# Reading the mutations in a minibinder against a viral protein

The target is a viral transglycosylase SLT domain-containing protein.

Target sequence: MLKKICITLLLAVSSVSVNAAPSSLELNDDQLYVVNRAYELGQNMDYGMTFAAIALTESEAGENLVNNVSGDYGVFQNNLKYTVRGLEKKLGYKMTAKQVRDLKKGLIENMELSASMTEMNLKYWQEVHGKKSWSKIVASYNAGFNYRGTDGQTYLAKVKANMRKLQNCDCIEQ

Starting binder: MKELASKIAARLSETLRNNSSSSKKTNSGWSDFIKRRFGDDSDDDDDDEDDILKFILKAFASAL

Folding the sequences together gives this model.
């Protein structure tokens, strides 16, 4: 009696999973390329799924590359002013206006450049919070030191949800 | 710090080498998407891209 009930429950669960409605996350071919490329690029810091989820959260995996209102550009929506500021700190002098324009265009058009600036940003937050503080690091990518506030926590929740969606759709081939 | 700068420099150096290759076959779908979205003005853009990549490499090399 109990053995047959257990077998029946296993078969029913399996059947429901197979017959479920299509995943709510449906990516077109360009978006699939973007999330997979973001995964590859994130492997420099062992953040493959994190990079894929940030790309999906920030730009809808390449669908929204330009936000002139906030000054965010590219697959990872790098903030131009903060990116310039970070590079100038490393250089010890200010970038020219032409270099800033070229950086903006590069952030939009070159995923490797955008990913490199994202890596620089997230590595800074790893230093601030510690490498094991993933949630603080991701929230800080959006909200900086205000990561505990509503904006940072809302962003973190979106990234977590998008990580789950990417895992469930089996969209990452690696 | 030096590990971060080394990894970013390696990535951007590879991008520069790929840009100088006559084939440029990497990321062809993405290149086509960018051309569809922002136009086909790649000859001026290629020089500006290489210039900013070289500039950023200098920033990370100086950190090493």
């Amino acid at each position: 009696m109990l053995k047959k009930i257990c077998i029946t429950l296993l078969l029913a669960v399996s059947s429901v999973s197979v017959n479920a409605a299509p995943s709510s996350l449906e990516l077109n071919d360009d978006q699939l390329y973007v999330v997979n490329r973001a995964y590859e690029l994130g492997q420099n810091m062992d953040y493959g799924m994190t990079f894929a989820a940030i790309a999906l959260t920030e730009s809808e995996a390449g669908e929204n590359l330009v936000n002139n209102v906030s000054g965010d550009y590219g697959v990872f929506q790098n903030n131009l002013k903060y990116t310039v500021r970070g590079l100038e700190k490393k250089l010890g002098y200010k970038m020219t206006a032409k270099q800033v324009r070229d950086l903006k265009k590069g952030l939009i058009e070159n995923m490797e450049l955008s990913a490199s600036m994202t890596e620089m940003n997230l590595k800074y937050w790893q230093e601030v919070h510690g490498k094991k503080s993933w949630s603080k690091i991701v929230a800080s990518y959006n909200a900086g030191f205000n990561y505990r506030g509503t904006d940072g926590q809302t962003y973190l929740a979106k990234v977590k949800a998008n990580m789950r969606k990417l895992q469930n759709c089996d969209c990452i081939e690696q | 710090m030096k590990e971060l700068a080394s990894k970013i420099a390696a990535r951007l150096s590879e991008t520069l080498r790929n840009n100088s290759s006559s084939s440029k076959k990497t990321n062809s779908g993405w290149s086509d998407f960018i051309k569809r979205r922002f136009g086909d003005d790649s000859d001026d853009d290629d020089d500006d891209e290489d210039d900013i990549l070289k500039f950023i490499l200098k920033a990370f090399a100086s950190a090493l």

The structures and binding effects described here may be plausible, but all are computed and none is measured.

1. What happens when the starting binder, our first reference, takes L4V, D48S, F55M and A59I? In helix 1, L4 touches target E119 and K123. In helix 3, D48 forms a salt bridge with target K98 close to the acidic D102, F55 lies against target L91, M95 and Q99, and A59 meets target L91. The variant ranks about level, so the reference stays. V4 and M55 keep the same partners, I59 also reaches target L87 and K90, and S48 gives up both the bridge and the like-charge pairing. Gains and losses may cancel.

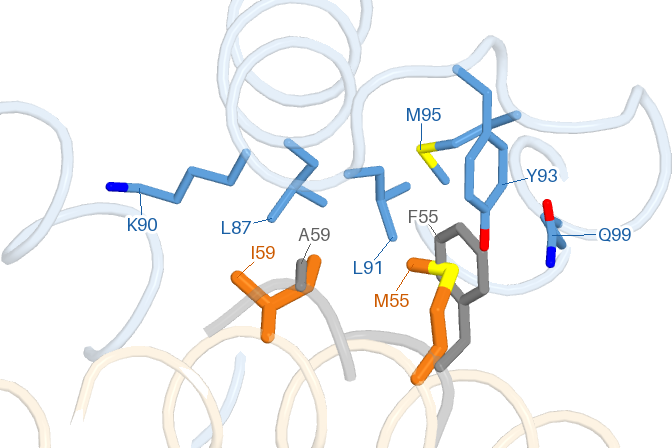
F55M and A59I near target L87, K90, L91, M95 and Q99, with old side chains in gray, new ones in orange and target residues in blue. Only one of the repeated predictions is pictured each time, with dashes for its possible hydrogen bonds; a bond that most other predictions lack is treated as absent in the text.

2. How does I52A fare alone? I52 sits in helix 3 against target Q99, D102 and L103. Predicted affinity is lower, and the mutation is dropped. The model cannot place this variant reliably, but alanine's methyl group is probably too small to cover the surface that isoleucine buries.

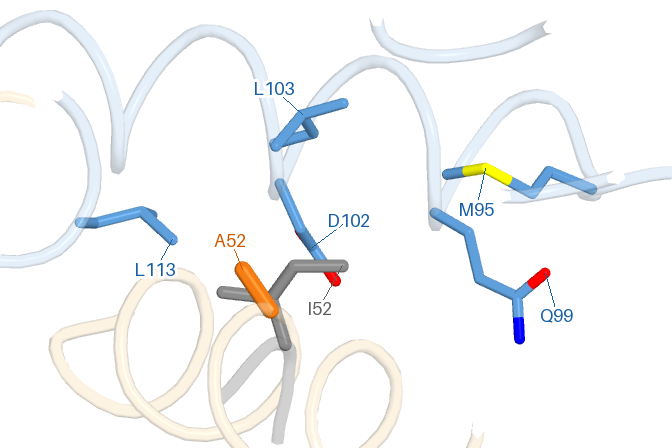
I52A beside target Q99, D102 and L103.

3. What follows from R11N with D45P? From helix 1, R11 hydrogen-bonds to the backbone of target L41, touches E112 and forms a salt bridge with E119. D45, in a loop, pairs with target K105. The variant ranks lower and is set aside, with its binding geometry uncertain. Neither new residue is charged, so lost salt bridges are a plausible cause, though either mutation could be responsible.

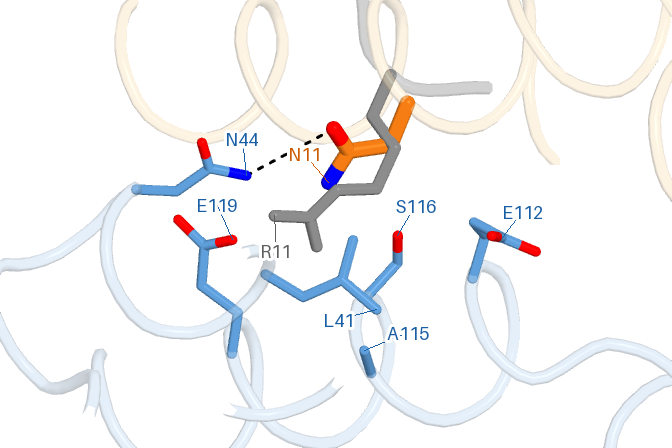
R11N among target L41, N44, E112 and E119.

4. What do N27D, F33N, R37K and A59Q do together? In helix 2, N27 has no lasting partner, F33 rests on target D30, and R37 hydrogen-bonds to the backbone of target E63. A59 touches target L91. This design is far less likely to bind, by the model, and is discarded. No dependable complex emerges. Polar side chains at 33 and 59 may cost nonpolar contact, but the four effects cannot be separated.

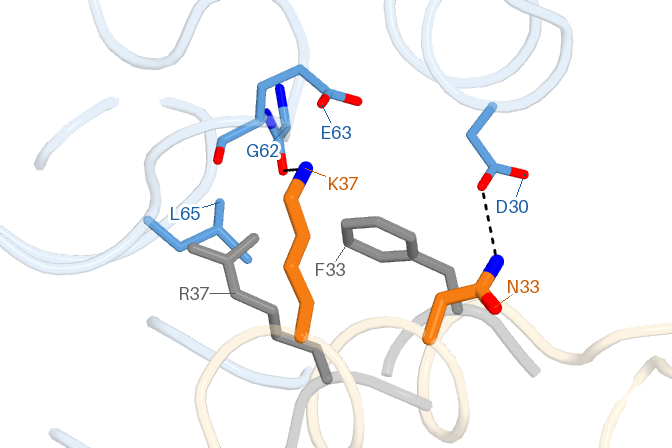
R37K and F33N near target D30, G62, E63 and L65.

5. What is the effect of F33S and F60H? F33 contacts target D30, while F60, late in helix 3, lies against target K90, M117 and M120. The pair is far inferior by the score and is not kept. Its placement on the target is unresolved. Serine removes one ring and histidine makes the other smaller and more polar, which probably suits a methionine-rich surface poorly.

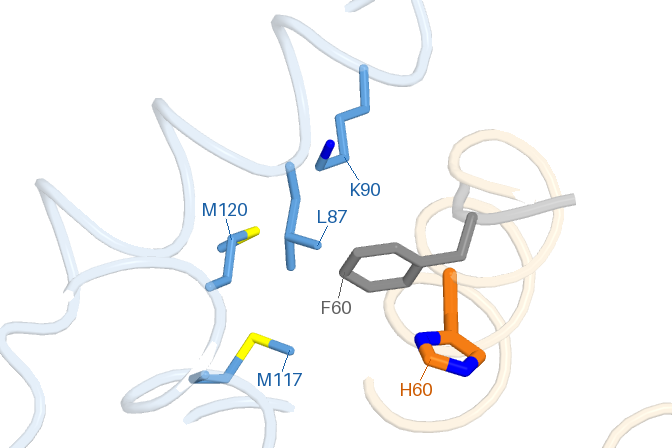
F60H, overlaid on the earlier design's pose, with target L87, K90, M117 and M120.

6. Where does E49I lead? E49, in helix 3, hydrogen-bonds to target N110. Predicted affinity is higher, and this variant becomes the reference. I49 settles against target K105, G106 and E109, and binder D48 gains a salt bridge to target K105. Glycine leaves room for a branched side chain, and lysine and glutamate have nonpolar stems to lean on. Covering these, while removing a negative charge near target E109, probably outweighs the lost hydrogen bond.

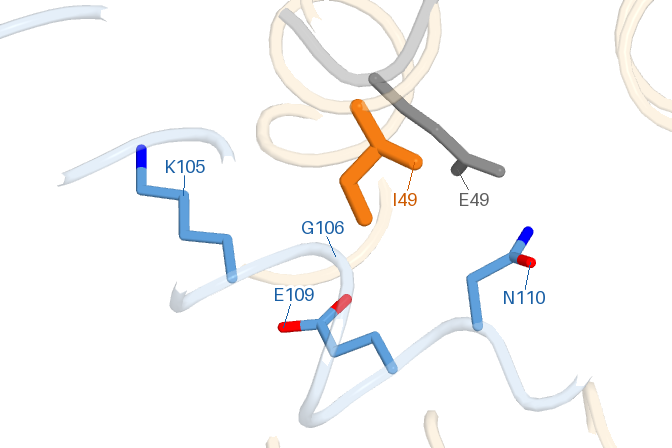
E49I with target K105, G106, E109 and N110.

7. How do G29A and R37K, both in helix 2, affect the design? G29 makes no consistent contact, and R37 bonds to the backbone of target E63. The variant ranks higher, and both mutations are carried forward. K37 keeps the hydrogen bond and also rests against E63, while A29 has no regular partner here. Alanine may steady the helix, lysine may fit more snugly, or both. Since R37K also appears in step 4, it is unlikely to explain that loss alone.

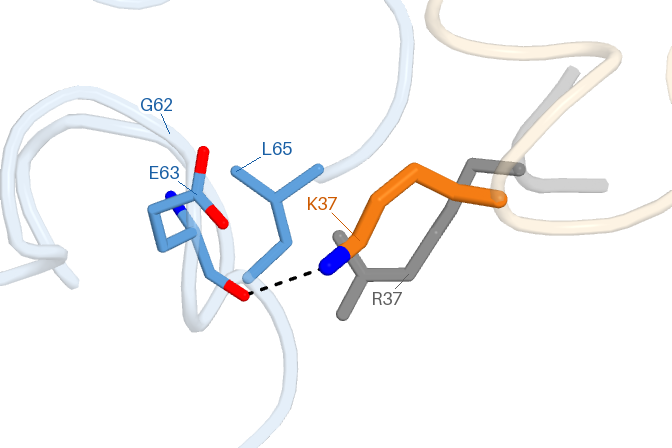
R37K next to target G62, E63 and L65.

8. What does T15S change? T15, in helix 1, touches target E112. Predicted affinity is essentially unchanged, and the reference keeps threonine. S15 holds that contact and adds a hydrogen bond to target N110. An extra bond need not bring a net gain, perhaps because these polar groups would otherwise bond to water.

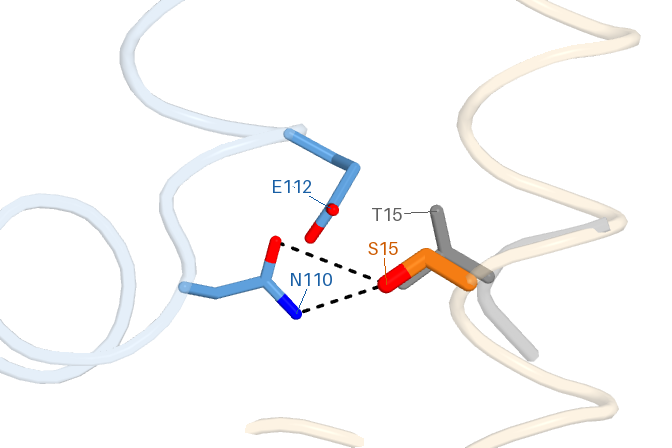
T15S near target N110 and E112.

9. What comes of K7R, I49K, I52P and I56V? K7, in helix 1, bonds to the backbone of target N44. In helix 3, I49 covers target K105, G106 and E109, I52 meets target Q99, D102 and L103, and I56 touches target L87 and L113. The variant ranks far lower and is rejected. R7 gains a salt bridge to target E119 but approaches the positive K123, and V56 keeps its partners. K49 loses its hold, while P52 shifts to target D102 and G106. Lost nonpolar contact and a proline within the helix are the likeliest causes.

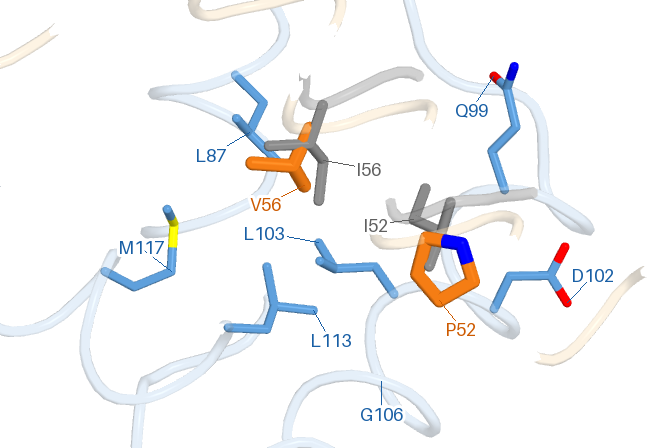
I52P and I56V with target L87, Q99, D102, L103, G106 and L113.

10. How does the binder respond to M1A, A5I, D48P and K58E? M1 only grazes target E127, and A5 and K58 have no regular partners. D48 bridges to target K98 and K105 but sits near the like-charged D102. The result is superior by the score and becomes the reference, with all four mutations. I5 reaches target K90, P48 rests on target D102 and K105, and binder L4 and I8 pick up target M120. A1 and E58 make no lasting contact. Added packing may help, and proline is generally easier to accommodate near a helix's start, but no one mutation can be credited.

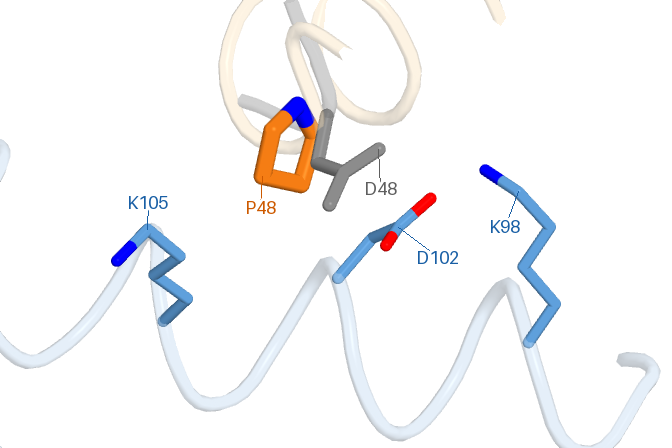
D48P beside target K98, D102 and K105.

11. What do L4F and F33R bring? L4 lies against target E119, M120 and K123, and F33 against target D30 and G62. By the model, this variant is less likely to bind, so the reference stands. R33 forms a salt bridge with target D30, but F4 retains only target K123. Binder I8 loses target S116 and M120, and binder W30 loses its hydrogen bond to the backbone of target E109. The new charge pair apparently does not make up for the disturbed fit.

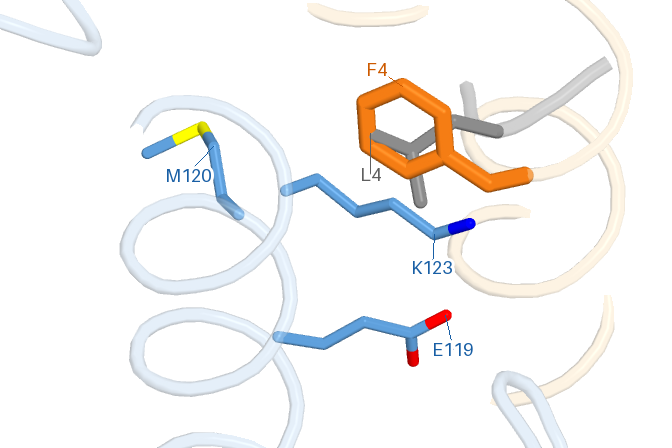
L4F with target E119, M120 and K123.

12. What about K7Y, R11K, D41K and I52M? K7 touches target N44, and R11 engages target L41, N44, E112 and E119. D41, in a loop, pairs with target K105, and I52 covers target Q99, D102 and L103. Predicted affinity is much lower, and none is retained. Y7 hydrogen-bonds to target N44 and M52 keeps the same neighbors. K11, however, loses arginine's backbone bond and salt bridge, and binder K41 no longer pairs with target K105. Those losses probably matter most: lysine has arginine's charge but lacks its reach and its broad hydrogen-bonding tip.

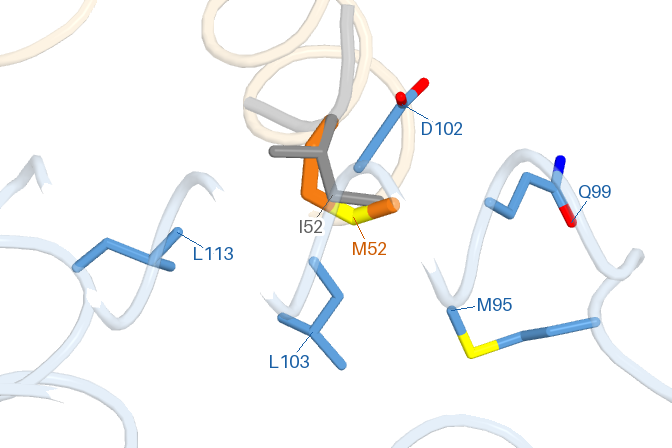
I52M among target M95, Q99, D102, L103 and L113.

13. How do K7R, I8V, N27V and F60H work out? K7 contacts target N44, I8 sits on target S116 and M120, N27 brushes target Y33 and E112, and F60 meets target K90 and M120. The design is far inferior by the score and is left behind. R7 again lies near both target E119 and K123, V8 keeps only target M120, and V27 and H60 have no stable partners. Thinner packing around M120 is a likely contributor, consistent with F60H in step 5.

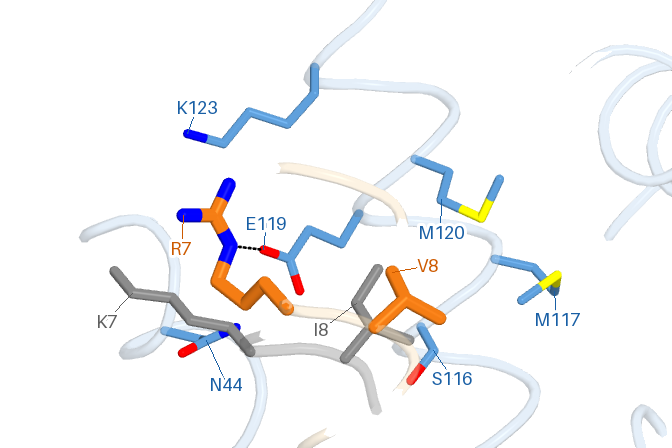
I8V and K7R near target N44, S116, E119, M120 and K123.

14. What does I49T do by itself? I49 now touches target K105, G106, E109 and N110. The variant ranks lower, so isoleucine stays. T49 keeps only G106 and N110. Threonine is branched too, but shorter and more polar. Together with step 6, this suggests that the site rewards enough nonpolar bulk to reach the stems of target K105 and E109.

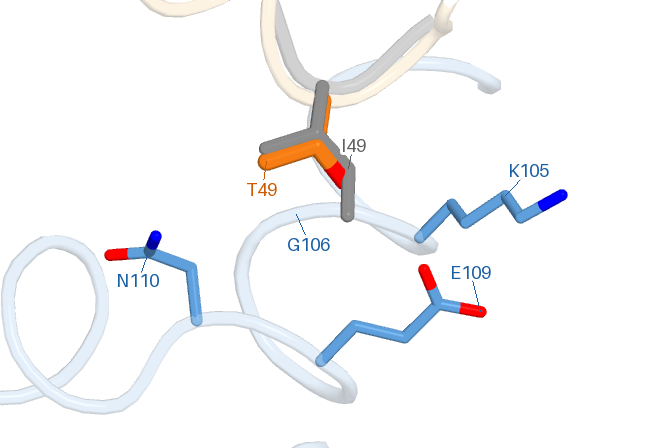
I49T with target K105, G106, E109 and N110.

15. What results from R11Y, F33L, K37L and F38L? R11 holds the backbone of target L41 and the charge of E119. In helix 2, F33 meets target D30 and G62, K37 bonds to the backbone of target E63, and F38 lies on target L65, V66 and I108. The model finds this variant much less likely to bind, and it is dropped. With no trustworthy structure, the cause is open, though two positive hydrogen-bond donors and two phenyl rings are replaced at once.

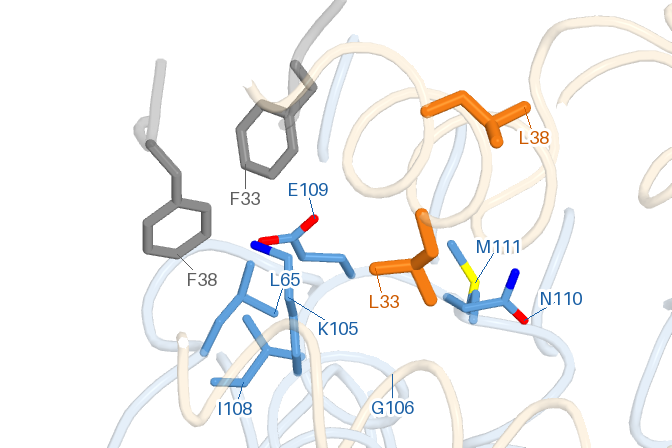
F33L and F38L, overlaid on the earlier design's pose, with target L65, K105, I108 and E109.

16. Where do F38R and F55L take the design? F38 covers target L65, V66 and I108, and F55 covers target L91, M95 and Q99. Predicted affinity is far lower, and the reference is unchanged. L55 keeps its partners, whereas R38 leaves the hydrophobic patch for a salt bridge with target E109, close to the positive K105. Uncovering that patch is the more likely problem, although F38R is not tested alone.

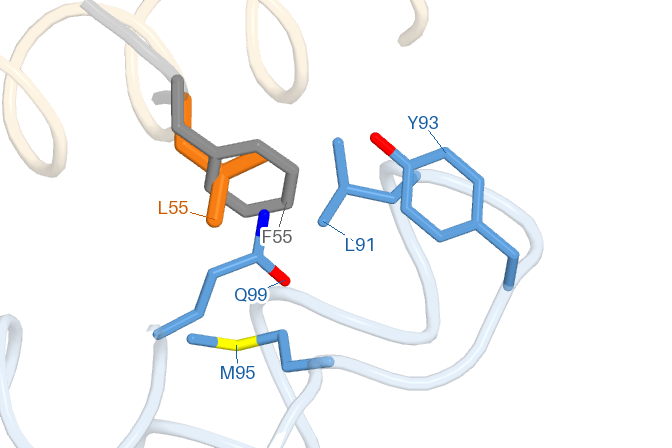
F55L beside target L91, Y93, M95 and Q99.

17. What happens with I8L, F33L, K37Y and F60I? I8 touches target S116 and M120, F33 target D30 and G62, K37 target E63 and L65, and F60 target K90 and M120. The variant ranks much lower and is not adopted. The model settles on no reliable arrangement, so contacts cannot explain the result. Three of the swaps stay hydrophobic, which hints that shape matters too, though K37Y could also be responsible.

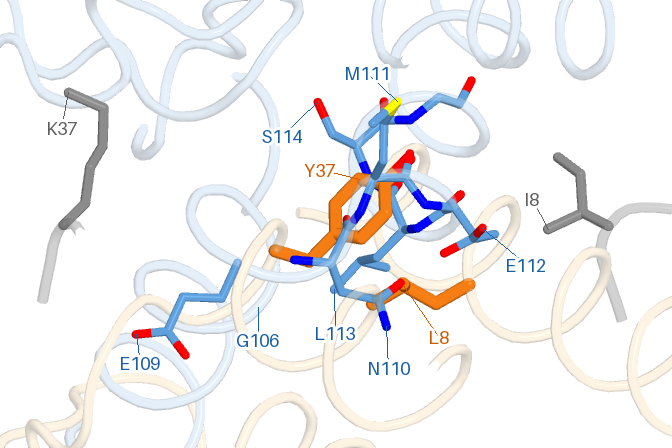
I8L and K37Y, overlaid on the earlier design's pose, with target E109, N110, E112 and L113.

18. How do K7Y, R11T, F38V and I56V compare with the reference? K7 touches target N44, R11 links target L41 and E119, F38 lies on target L65, V66 and I108, and I56 meets target L87. By the score the variant is far inferior, and it is set aside. Y7 and V56 keep their partners. T11 hydrogen-bonds to target N44 but loses L41 and E119, and V38 touches only target E109. The shorter side chains at 11 and 38 probably cannot reach the former sites.

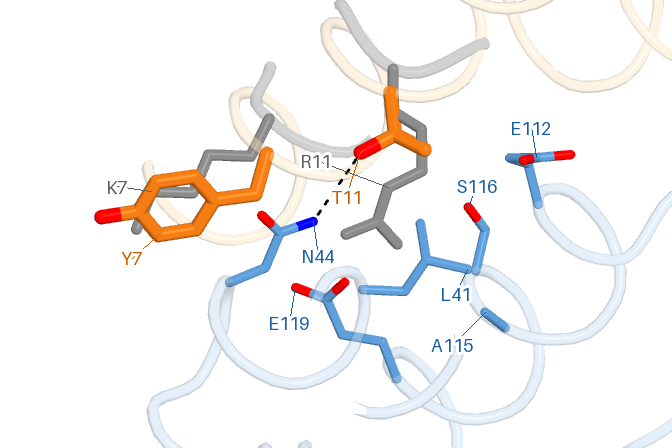
R11T and K7Y among target L41, N44, E112 and E119.

The best design is the reference from step 10, carrying M1A, A5I, G29A, R37K, D48P, E49I and K58E. It ranks far higher than the start, and its interface is predicted with confidence.

Final binder: AKELISKIAARLSETLRNNSSSSKKTNSAWSDFIKRKFGDDSDDDDDPIDDILKFILEAFASAL

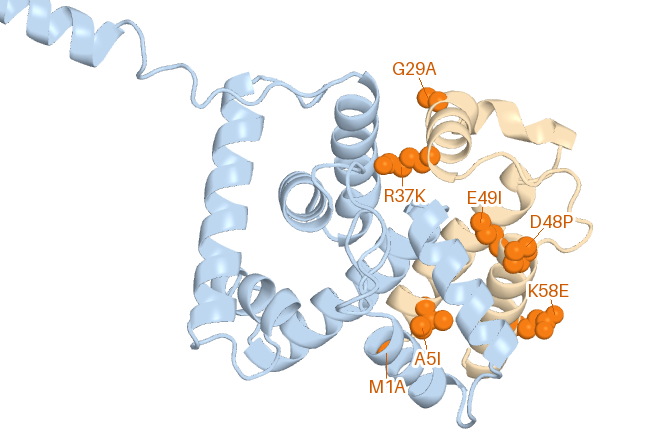
The whole final complex, with the target in pale blue, the binder in pale orange and side chains that differ from the start as orange spheres.

The predictions favor a binder that covers this target's nonpolar surfaces with all three helices. The clearest evidence comes from single mutations in helix 3. Isoleucine at binder position 49, over target K105, G106 and E109, outranks glutamate and threonine. Isoleucine at 52, against target L103, outranks alanine. Nearby, binder F55 and I56 cover target L91, M95 and L87, and F60 joins L4 and I8 around target M120. Position 55 keeps its contacts with other sizable nonpolar side chains.

In helix 2, the favored designs keep phenylalanine at 33 and at 38, the latter on target L65, V66 and I108, and a positive hydrogen-bond donor at 37 for the backbone of target E63. Binder W30 spreads across target Y33, V34, L65, V75 and M111, though it is never mutated. In helix 1, they keep arginine at 11, spanning the backbone of target L41 and the charge of E119. Every variant replacing R11, F33, F38 or F60 ranks lower, but always alongside other mutations, so the case for each is less direct.

The predictions argue against shrinking these contact residues, placing proline at 52, or trading nonpolar coverage for a new salt bridge or hydrogen bond.